Mutations in a minibinder against a Caenorhabditis C-type lectin domain-containing protein

A loop proline lies at the centre of the site considered here, on a C-type lectin domain-containing protein from Caenorhabditis. The site consists mostly of loops, which offer both nonpolar side chains and backbone groups to a 73-residue helical minibinder. All structures and effects on binding are computed predictions, and none is measured.

Target sequence: MLLKQLVLTFTISIGLASSACFDNGDKEIQGGCYKFVPQKLTWDDARNWCHYQNPVTASYLAYVPNQFTSNFLASYARSAFGTDDGNFWIGLSRSSNGSWTWDNGFPVGWTNFGPQNGQNYGAESIVNAKWNAYGSSDKYFFVCSYDPAAPPTFPPPQSTTTSSPVAVSTQAVPTTTV

Starting binder sequence: NNPSPGMASDEFMDQLREWKSEFLRETDPGARDALKREIRDFLDARIEYLRSQGKSVEKNERLKTNFMLYLSQ

Co-folded model of the target and the binder:
């Protein structure tokens, strides 16, 4: 009896506008949800904050897959952080093999880097949406991201910063990409 | 102090965060089980409340599934 489908609810909701995102103030951008966090933390502390604070689904330092998302984040950060300049952390870090990786485990494809340097943690500029690398001791505001329609999968949080697992091959099942 | 199944969405999300913190701090297996039951019962009550109000329950059903899976680790 309890095995029947719970399809009694429909997507037709008339009345109050609602976002697919779980918290008020989270911004929906092309099907992803983005939380702007006005706390200045190191990249590692910001990553752990993103992983911990979402009680519903896995949440990461922001995945920025295209120019539209990058521009949107920089534009809204002005209001969310109350400043016209500065940087905020996104989910980019340089792994132990020297390659850039996203905190959510997706491969790095499109990028928006400005001038290169030797630092290991990616932040986006509020002024121009370009990305630059910064150090493990720098503190910035940050953005988390999550897929509100993801299946109920919850990967364990990663505690080490430079020895990120290279098990990106689990991404071969891209149920959360679109 | 006692959460209401009809609490506002922001207040509800904060309650979930508090329960997550409480669960992560709790080491007694019996107390952890009791907390899981309390949370499950609340989430069921909230879904029924929303349904009784003619509101969509899909987001809260997904939330319940994910949260209870997290607590089962």
């Amino acid at each position: 009896m309890l095995l029947k489908q719970l399809v009694l609810t429909f997507t037709i909701s008339i009345g109050l506008a609602s976002s697919a995102c779980f918290d008020n103030g989270d911004k929906e951008i092309q099907g992803g949800c983005y939380k702007f966090v006005p706390q200045k933390l190191t990249w590692d502390d910001a990553r752990n904050w993103c992983h911990y604070q979402n009680p519903v689904t896995a949440s990461y330092l922001a995945y920025v897959p295209n120019q539209f998302t990058s521009n949107f984040l920089a534009s809204y950060a002005r209001s969310a952080f109350g400043t016209d300049d500065g940087n905020f952390w996104i989910g980019l870090s340089r792994s132990s093999n020297g390659s850039w990786t996203w905190d959510n485990g997706f491969p790095v494809g499109w990028t928006n880097f400005g001038p290169q340097n030797g630092q290991n943690y990616g932040a986006e500029s509020i002024v121009n949406a370009k990305w630059n690398a910064y150090g493990s001791s720098d503190k910035y505001f940050f953005v988390c991201s999550y897929d509100p329609a993801a299946p109920p999968t919850f990967p364990p949080p990663q505690s080490t910063t430079t020895s990120s697992p290279v098990a990106v091959s689990t991404q071969a099942v891209p149920t959360t990409t679109v | 102090n006692n959460p209401s199944p009809g609490m506002a969405s922001d207040e509800f999300m904060d309650q979930l965060r508090e329960w997550k913190s409480e669960f992560l701090r709790e080491t007694d297996p019996g107390a952890r089980d009791a907390l899981k039951r309390e949370i499950r019962d609340f989430l069921d009550a909230r879904i029924e409340y929303l349904r009784s109000q003619g509101k969509s329950v899909e987001k809260n059903e997904r939330l319940k599934t994910n949260f209870m899976l997290y607590l089962s680790q």

In the starting model, binder M13, L16 and R17 of helix 1 and F67 of helix 3 surround that proline, target P55. Helix 3 also reaches target F22, V56, P152 and F154. All mutations are in the binder, and each design is made from and compared with the baseline, the best design up to that point.

Taken alone, S21V is predicted to leave binding about as tight as in the baseline. The helix 1 serine hydrogen bonds to target Y52, whereas valine has no hydroxyl and only grazes it. The binder shifts and its D10 gains a hydrogen bond to the backbone of target N24, which may offset the loss. S21 stays.

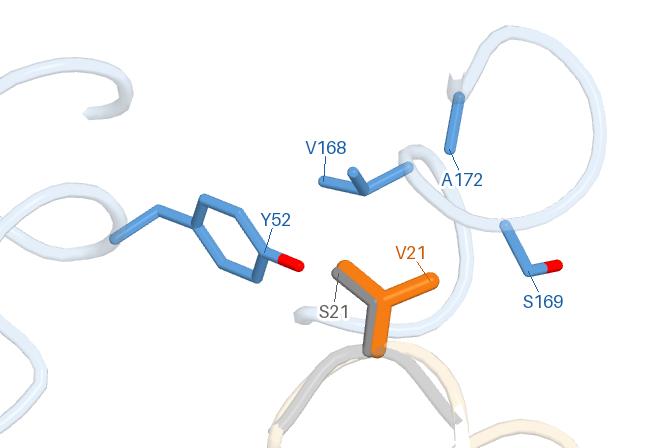
S21V near target Y52, with the old binder overlaid on the new pose, the old side chain in gray, the new in orange and target residues in blue. Here and below, any dashes link polar atoms that lie close in one sampled model; the text counts only contacts that most of the models share.

Following L63I, predicted binding is greatly enhanced. Leucine at this helix 3 position rests against target V56, while isoleucine contacts both V56 and F22. Branching closer to the backbone seems to fit this nonpolar pair better, outweighing a lost hydrogen bond from binder R62 to the backbone of target P148. L63I enters the baseline.

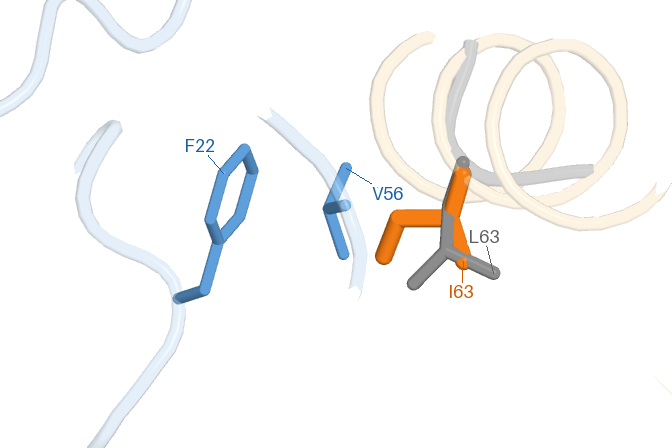
L63I with target F22 and V56, the old binder overlaid on the new pose.

The computed outcome of M13F, N66M and Y70R together is a large loss of binding. In helix 1, F13 adds target V56 to the methionine's contacts. In helix 3, M66 reaches target F22 and T57 but gives up the hydrogen bond to the V56 backbone, and R70 leaves target F154 for V56 and T57. The added contacts apparently do not repay those lost, though no mutation can be blamed individually. None is kept.

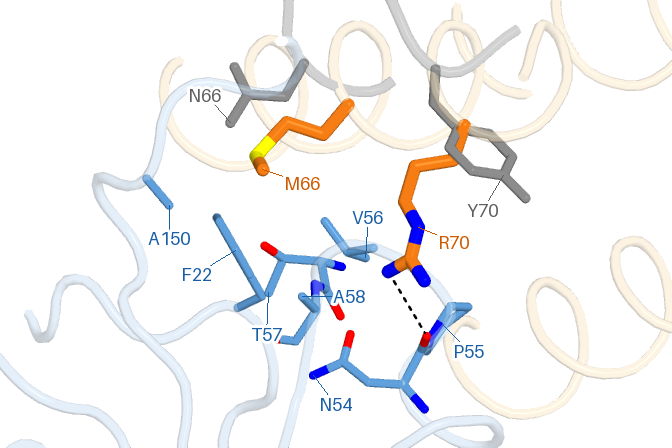
N66M and Y70R with target F22, P55, V56 and T57.

It seems from the prediction that the R17I design binds much less strongly than the baseline. The helix 1 arginine forms a salt bridge with target D23 and a hydrogen bond to the Q53 backbone, although it lies near the like charge of target K35. Isoleucine sits against target Q53 and P55 but can form neither polar interaction, which probably explains the drop. The baseline is unchanged.

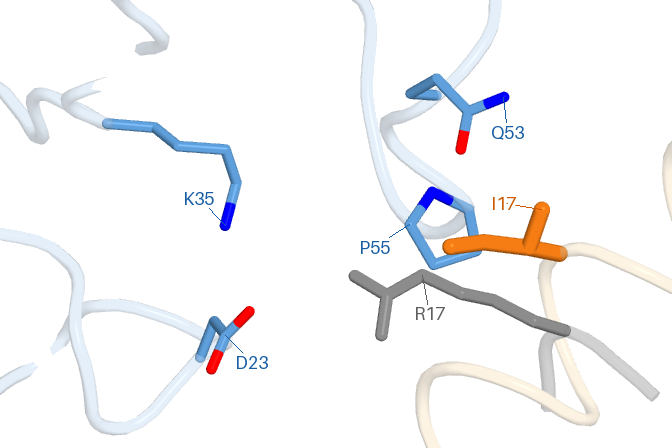
R17I with target D23, K35, Q53 and P55.

On its own, R17V is expected to give weaker binding than the baseline. Valine likewise forfeits the salt bridge and hydrogen bond, and contacts target Y52, Q53 and P55. The Y52 contact, or new hydrogen bonds from binder S9 to target D23 and the N24 backbone, may explain why the penalty is smaller than with isoleucine. The mutation is dropped.

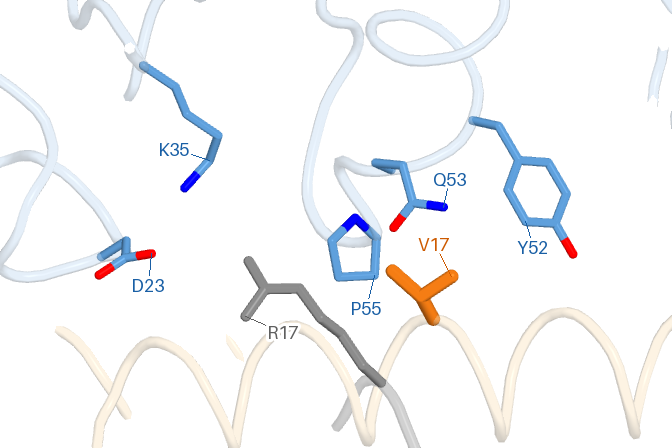
R17V with target D23, K35, Y52, Q53 and P55.

After I63W, modelled binding is sharply reduced. The binder can no longer be placed reliably, so the tryptophan's contacts are unknown. Its indole ring is plausibly too large for the space that isoleucine fills beside target F22 and V56. I63 is retained.

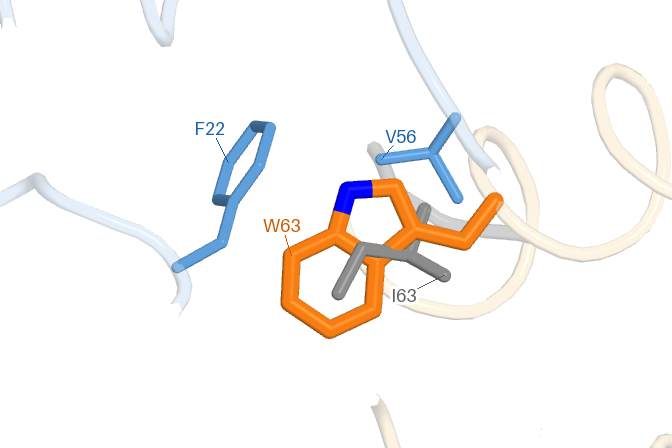
I63W with target F22 and V56.

For I63T, T65I and N66Y, all in helix 3, the predicted result is a large loss of engagement, and no dependable pose emerges. Threonine brings a hydroxyl to the position facing target F22 and V56, and tyrosine replaces the amide that bonds to the V56 backbone. Either seems a likelier cause than the change at binder T65, which only brushes target P152, but the effects cannot be separated. All are discarded.

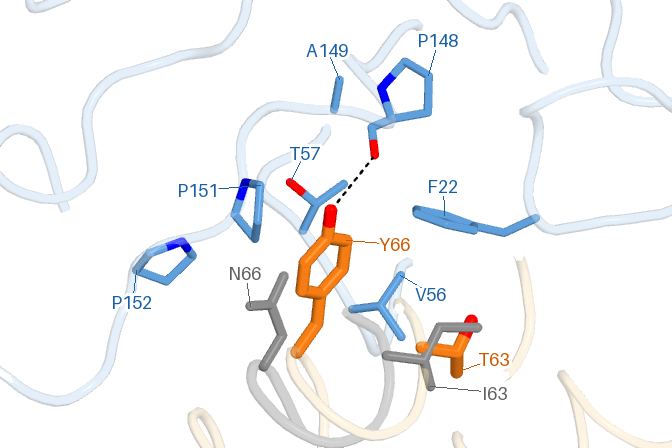
N66Y and I63T with target F22, V56, T57 and P152.

The design combining R17I, K20R and Y70L appears, in the model, to bind more strongly than the baseline. Binder I17 again trades its polar bonds for packing against target Q53 and P55. Further along helix 1, R20 keeps the lysine's hydrogen bond to the target Y52 backbone and also lies against F154 and P155. In helix 3, L70 covers target P152, T153 and F154, where tyrosine meets only F154.

The pose shifts, bringing binder F23 and L24 onto target F154, while binder K59 exchanges a hydrogen bond to the target S19 backbone for one to N24. Since R17I alone is costly, the gain probably involves one or both of its partners and the fuller enclosure of the F154 ring. All three mutations are carried forward.

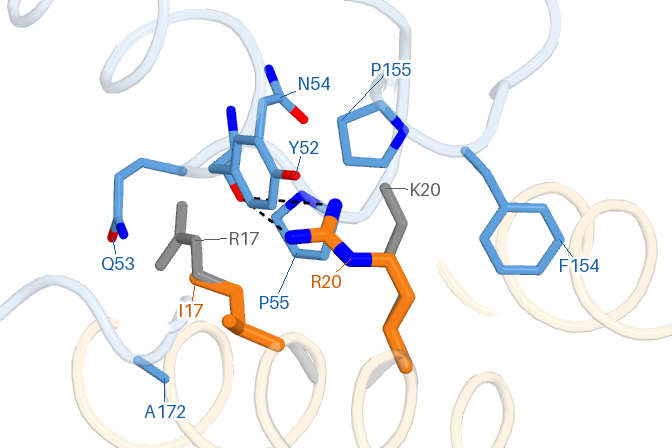
K20R and R17I with target Y52, Q53, P55, F154 and P155, the old binder overlaid on the new pose.

By itself, Q73M is predicted to loosen binding relative to the baseline. The binder's C-terminal glutamine skims target P152, T153 and F154, whereas methionine settles against F154. However, the binder moves and its F23 loses that same ring, so the new contact may come at the expense of an existing one. Q73 stays.

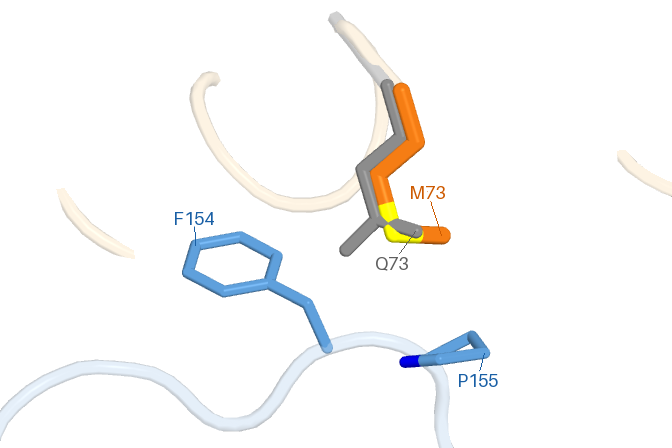
Q73M with target F154 and P155, the old binder overlaid on the new pose.

Following L69M, computed binding is essentially unaltered. The longer methionine reaches from helix 3 to lie against target P152, which leucine scarcely meets in this baseline. That extra contact seems to be worth little, and L69 is kept.

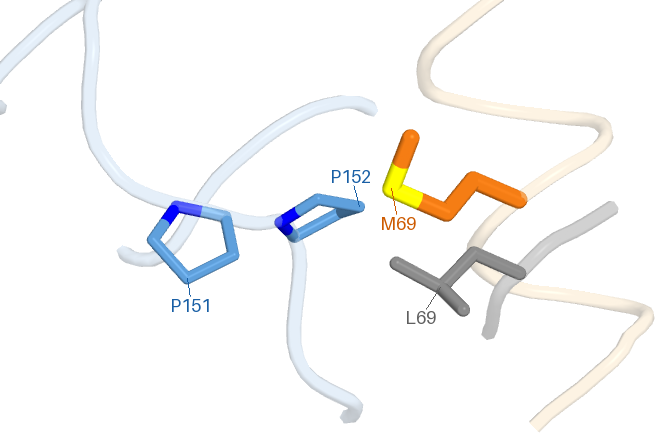
L69M with target P151 and P152.

The predicted outcome of Q73F is a loss of binding. Phenylalanine makes only glancing contact with target F154, and the pose shifts so that binder R20 leaves target P155, binder F23 leaves F154, and binder K59 loses its hydrogen bond to target N24. As with methionine, a hydrophobic terminal residue seems to disturb more than it adds, despite new hydrogen bonds from binder S9 in both designs. The baseline stands.

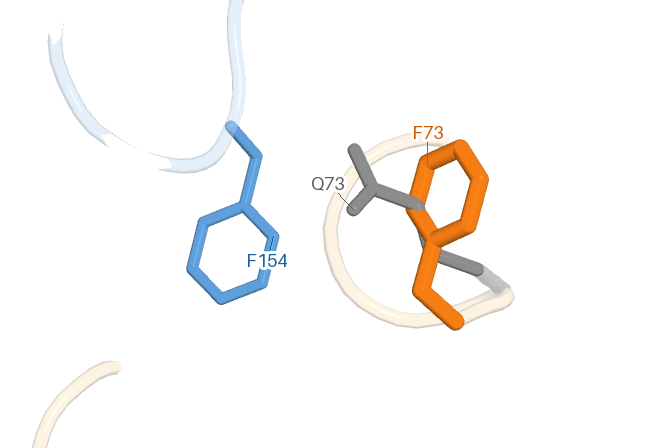
Q73F with target F154, the old binder overlaid on the new pose.

The model suggests that the F67V design binds more strongly than the baseline. The helix 3 phenylalanine presses against target P55 and valine hardly reaches it, so the local contacts do not explain the gain. Binder L69 now contacts target P152, hinting that the smaller side chain lets the helix seat better. F67V joins the baseline.

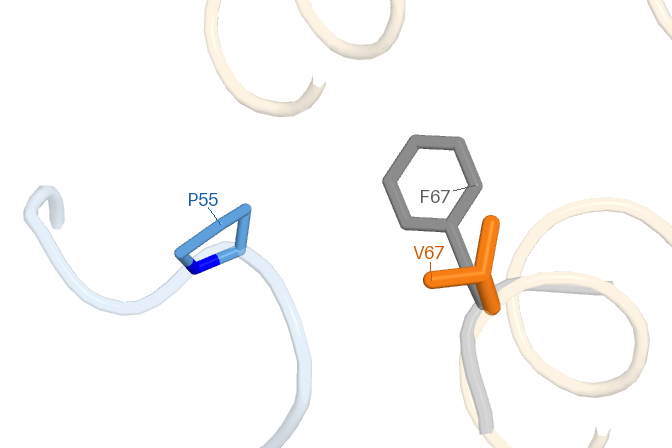
F67V with target P55, the old binder overlaid on the new pose.

Taken together, R20L, N66R and L70Y are expected to make binding far weaker, and the binder's placement becomes uncertain. Leucine cannot reproduce the hydrogen bonds from binder R20 to the backbone of target Y52 and N54. Arginine at 66 may be too long to bond to the target V56 backbone, and tyrosine at 70 may not fit as leucine does along target P152 to F154. Their separate shares are unknown, and none is adopted.

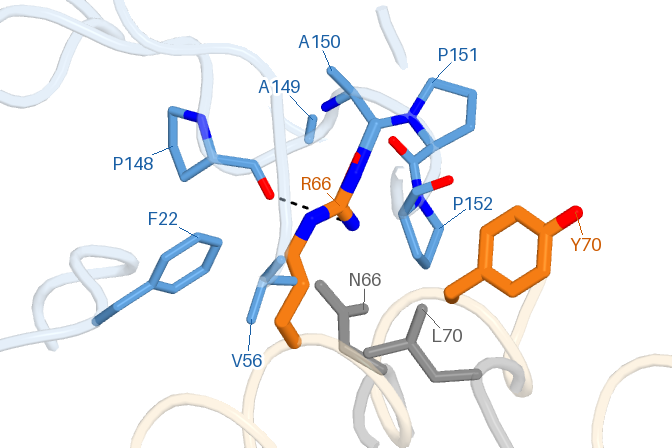
N66R and L70Y with target F22, V56 and P148 to P152.

With S9K, I17Q and R25T, all in helix 1, predicted binding is greatly reduced. Binder K9 gains contact with target N24, and position 25 has no persistent partner before or after. Q17 only skirts target Y52 to P55, where isoleucine packs against Q53 and P55. Binder R20 and L24 also lose target F154, and binder M13 loses V56. Looser packing along the helix is a plausible cause, though it cannot be assigned to one mutation. The set is rejected.

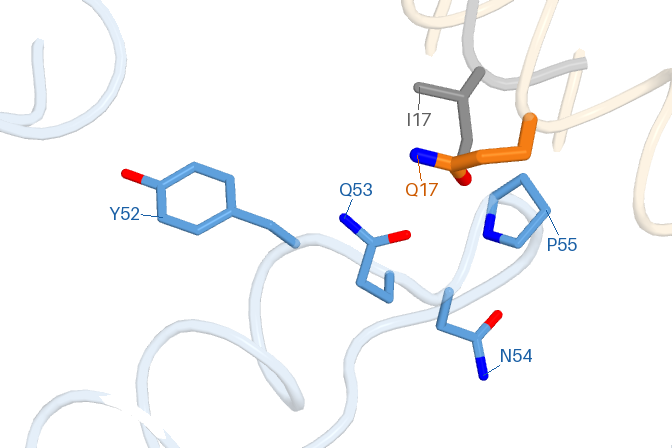
I17Q with target Y52, Q53, N54 and P55.

The modelled effect of T27I is a large loss of binding, with no reliable pose. This threonine lies in the binder loop after helix 1 and has no lasting contact with the target, so the interface offers no explanation. An effect on the binder's own fold is possible. T27 remains.

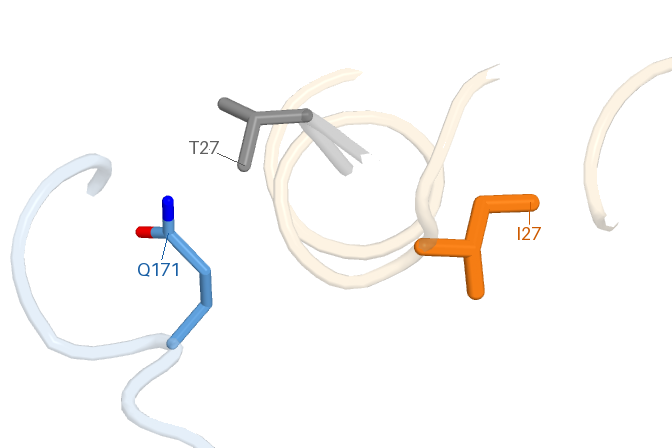
T27I with target Q171, the variant overlaid on the earlier design's pose.

It seems from the prediction that the I63P design binds far less strongly than the baseline, and its position on the target is unresolved. Proline lacks the backbone NH needed for helical hydrogen bonding, so it probably distorts helix 3 just where isoleucine meets target F22 and V56. I63 is kept.

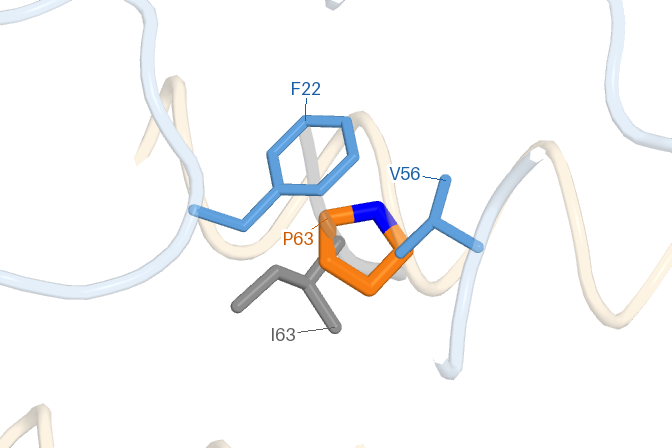
I63P with target F22 and V56.

Taken alone, L70I is predicted to give binding about as tight as the baseline's. Isoleucine preserves the contacts with target P152 and F154 and exchanges T153 for V56. Elsewhere, binder S9 gains contact with target D23 and N24, while binder R62 loses a hydrogen bond to the target A20 backbone. Either aliphatic isomer appears to suit the position, and L70 stays.

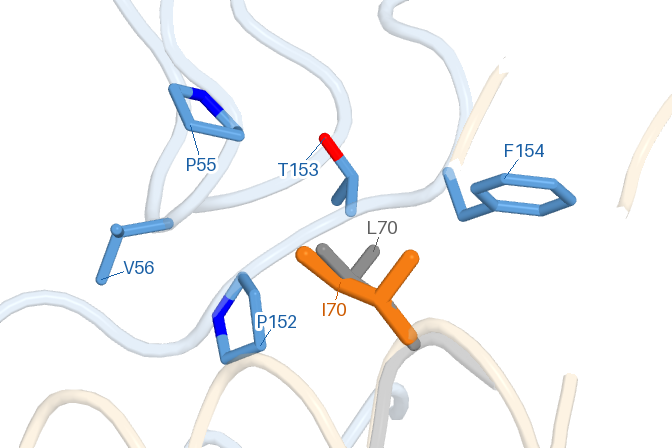
L70I with target V56, P152, T153 and F154, the old binder overlaid on the new pose.

Following K59E, computed binding falls steeply. The helix 3 lysine lies along target F22 and hydrogen bonds to N24, whereas the shorter glutamate only grazes C21 and F22. Besides removing these interactions, the mutation may bring a negative charge unfavorably near target D23. K59 is retained.

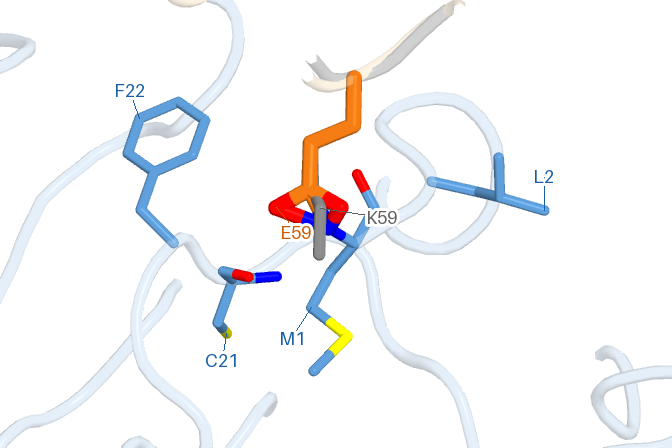
K59E with target C21 and F22, the old binder overlaid on the new pose.

The best design overall carries R17I, K20R, L63I, F67V and Y70L. Its interface is modelled with confidence, and it is predicted to bind far better than the starting binder.

Final binder sequence: NNPSPGMASDEFMDQLIEWRSEFLRETDPGARDALKREIRDFLDARIEYLRSQGKSVEKNERIKTNVMLLLSQ

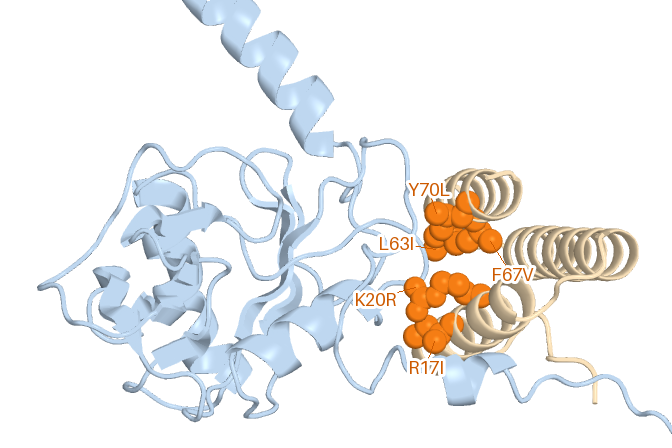
The whole final complex, with the target in pale blue, the binder in pale orange and the side chains that differ from the start as orange spheres.

The predictions favor a binder that covers the target's nonpolar loop residues with medium-sized aliphatic side chains. The clearest preference is for isoleucine at binder position 63, against target F22 and V56. Binder M13, L16 and I17 cover target P55, beside which valine at 67 does better than phenylalanine. Binder L24 and a leucine or isoleucine at 70 meet target F154. Isoleucine at 17 is favored only in the company of R20 and L70; without them, arginine, with its salt bridge to target D23, is preferred.

Around this packing, the favored designs use polar side chains that bond mainly to the target's backbone: binder R20 to target Y52 and N54, binder N66 to target V56, and binder K59 to the side chain of target N24. The predictions argue against tryptophan or proline at 63, glutamate at 59, methionine or phenylalanine at 73, and isoleucine at loop position 27. Designs that replace N66 or put leucine at 20 also fare poorly, although those mutations are tested only in combination with others.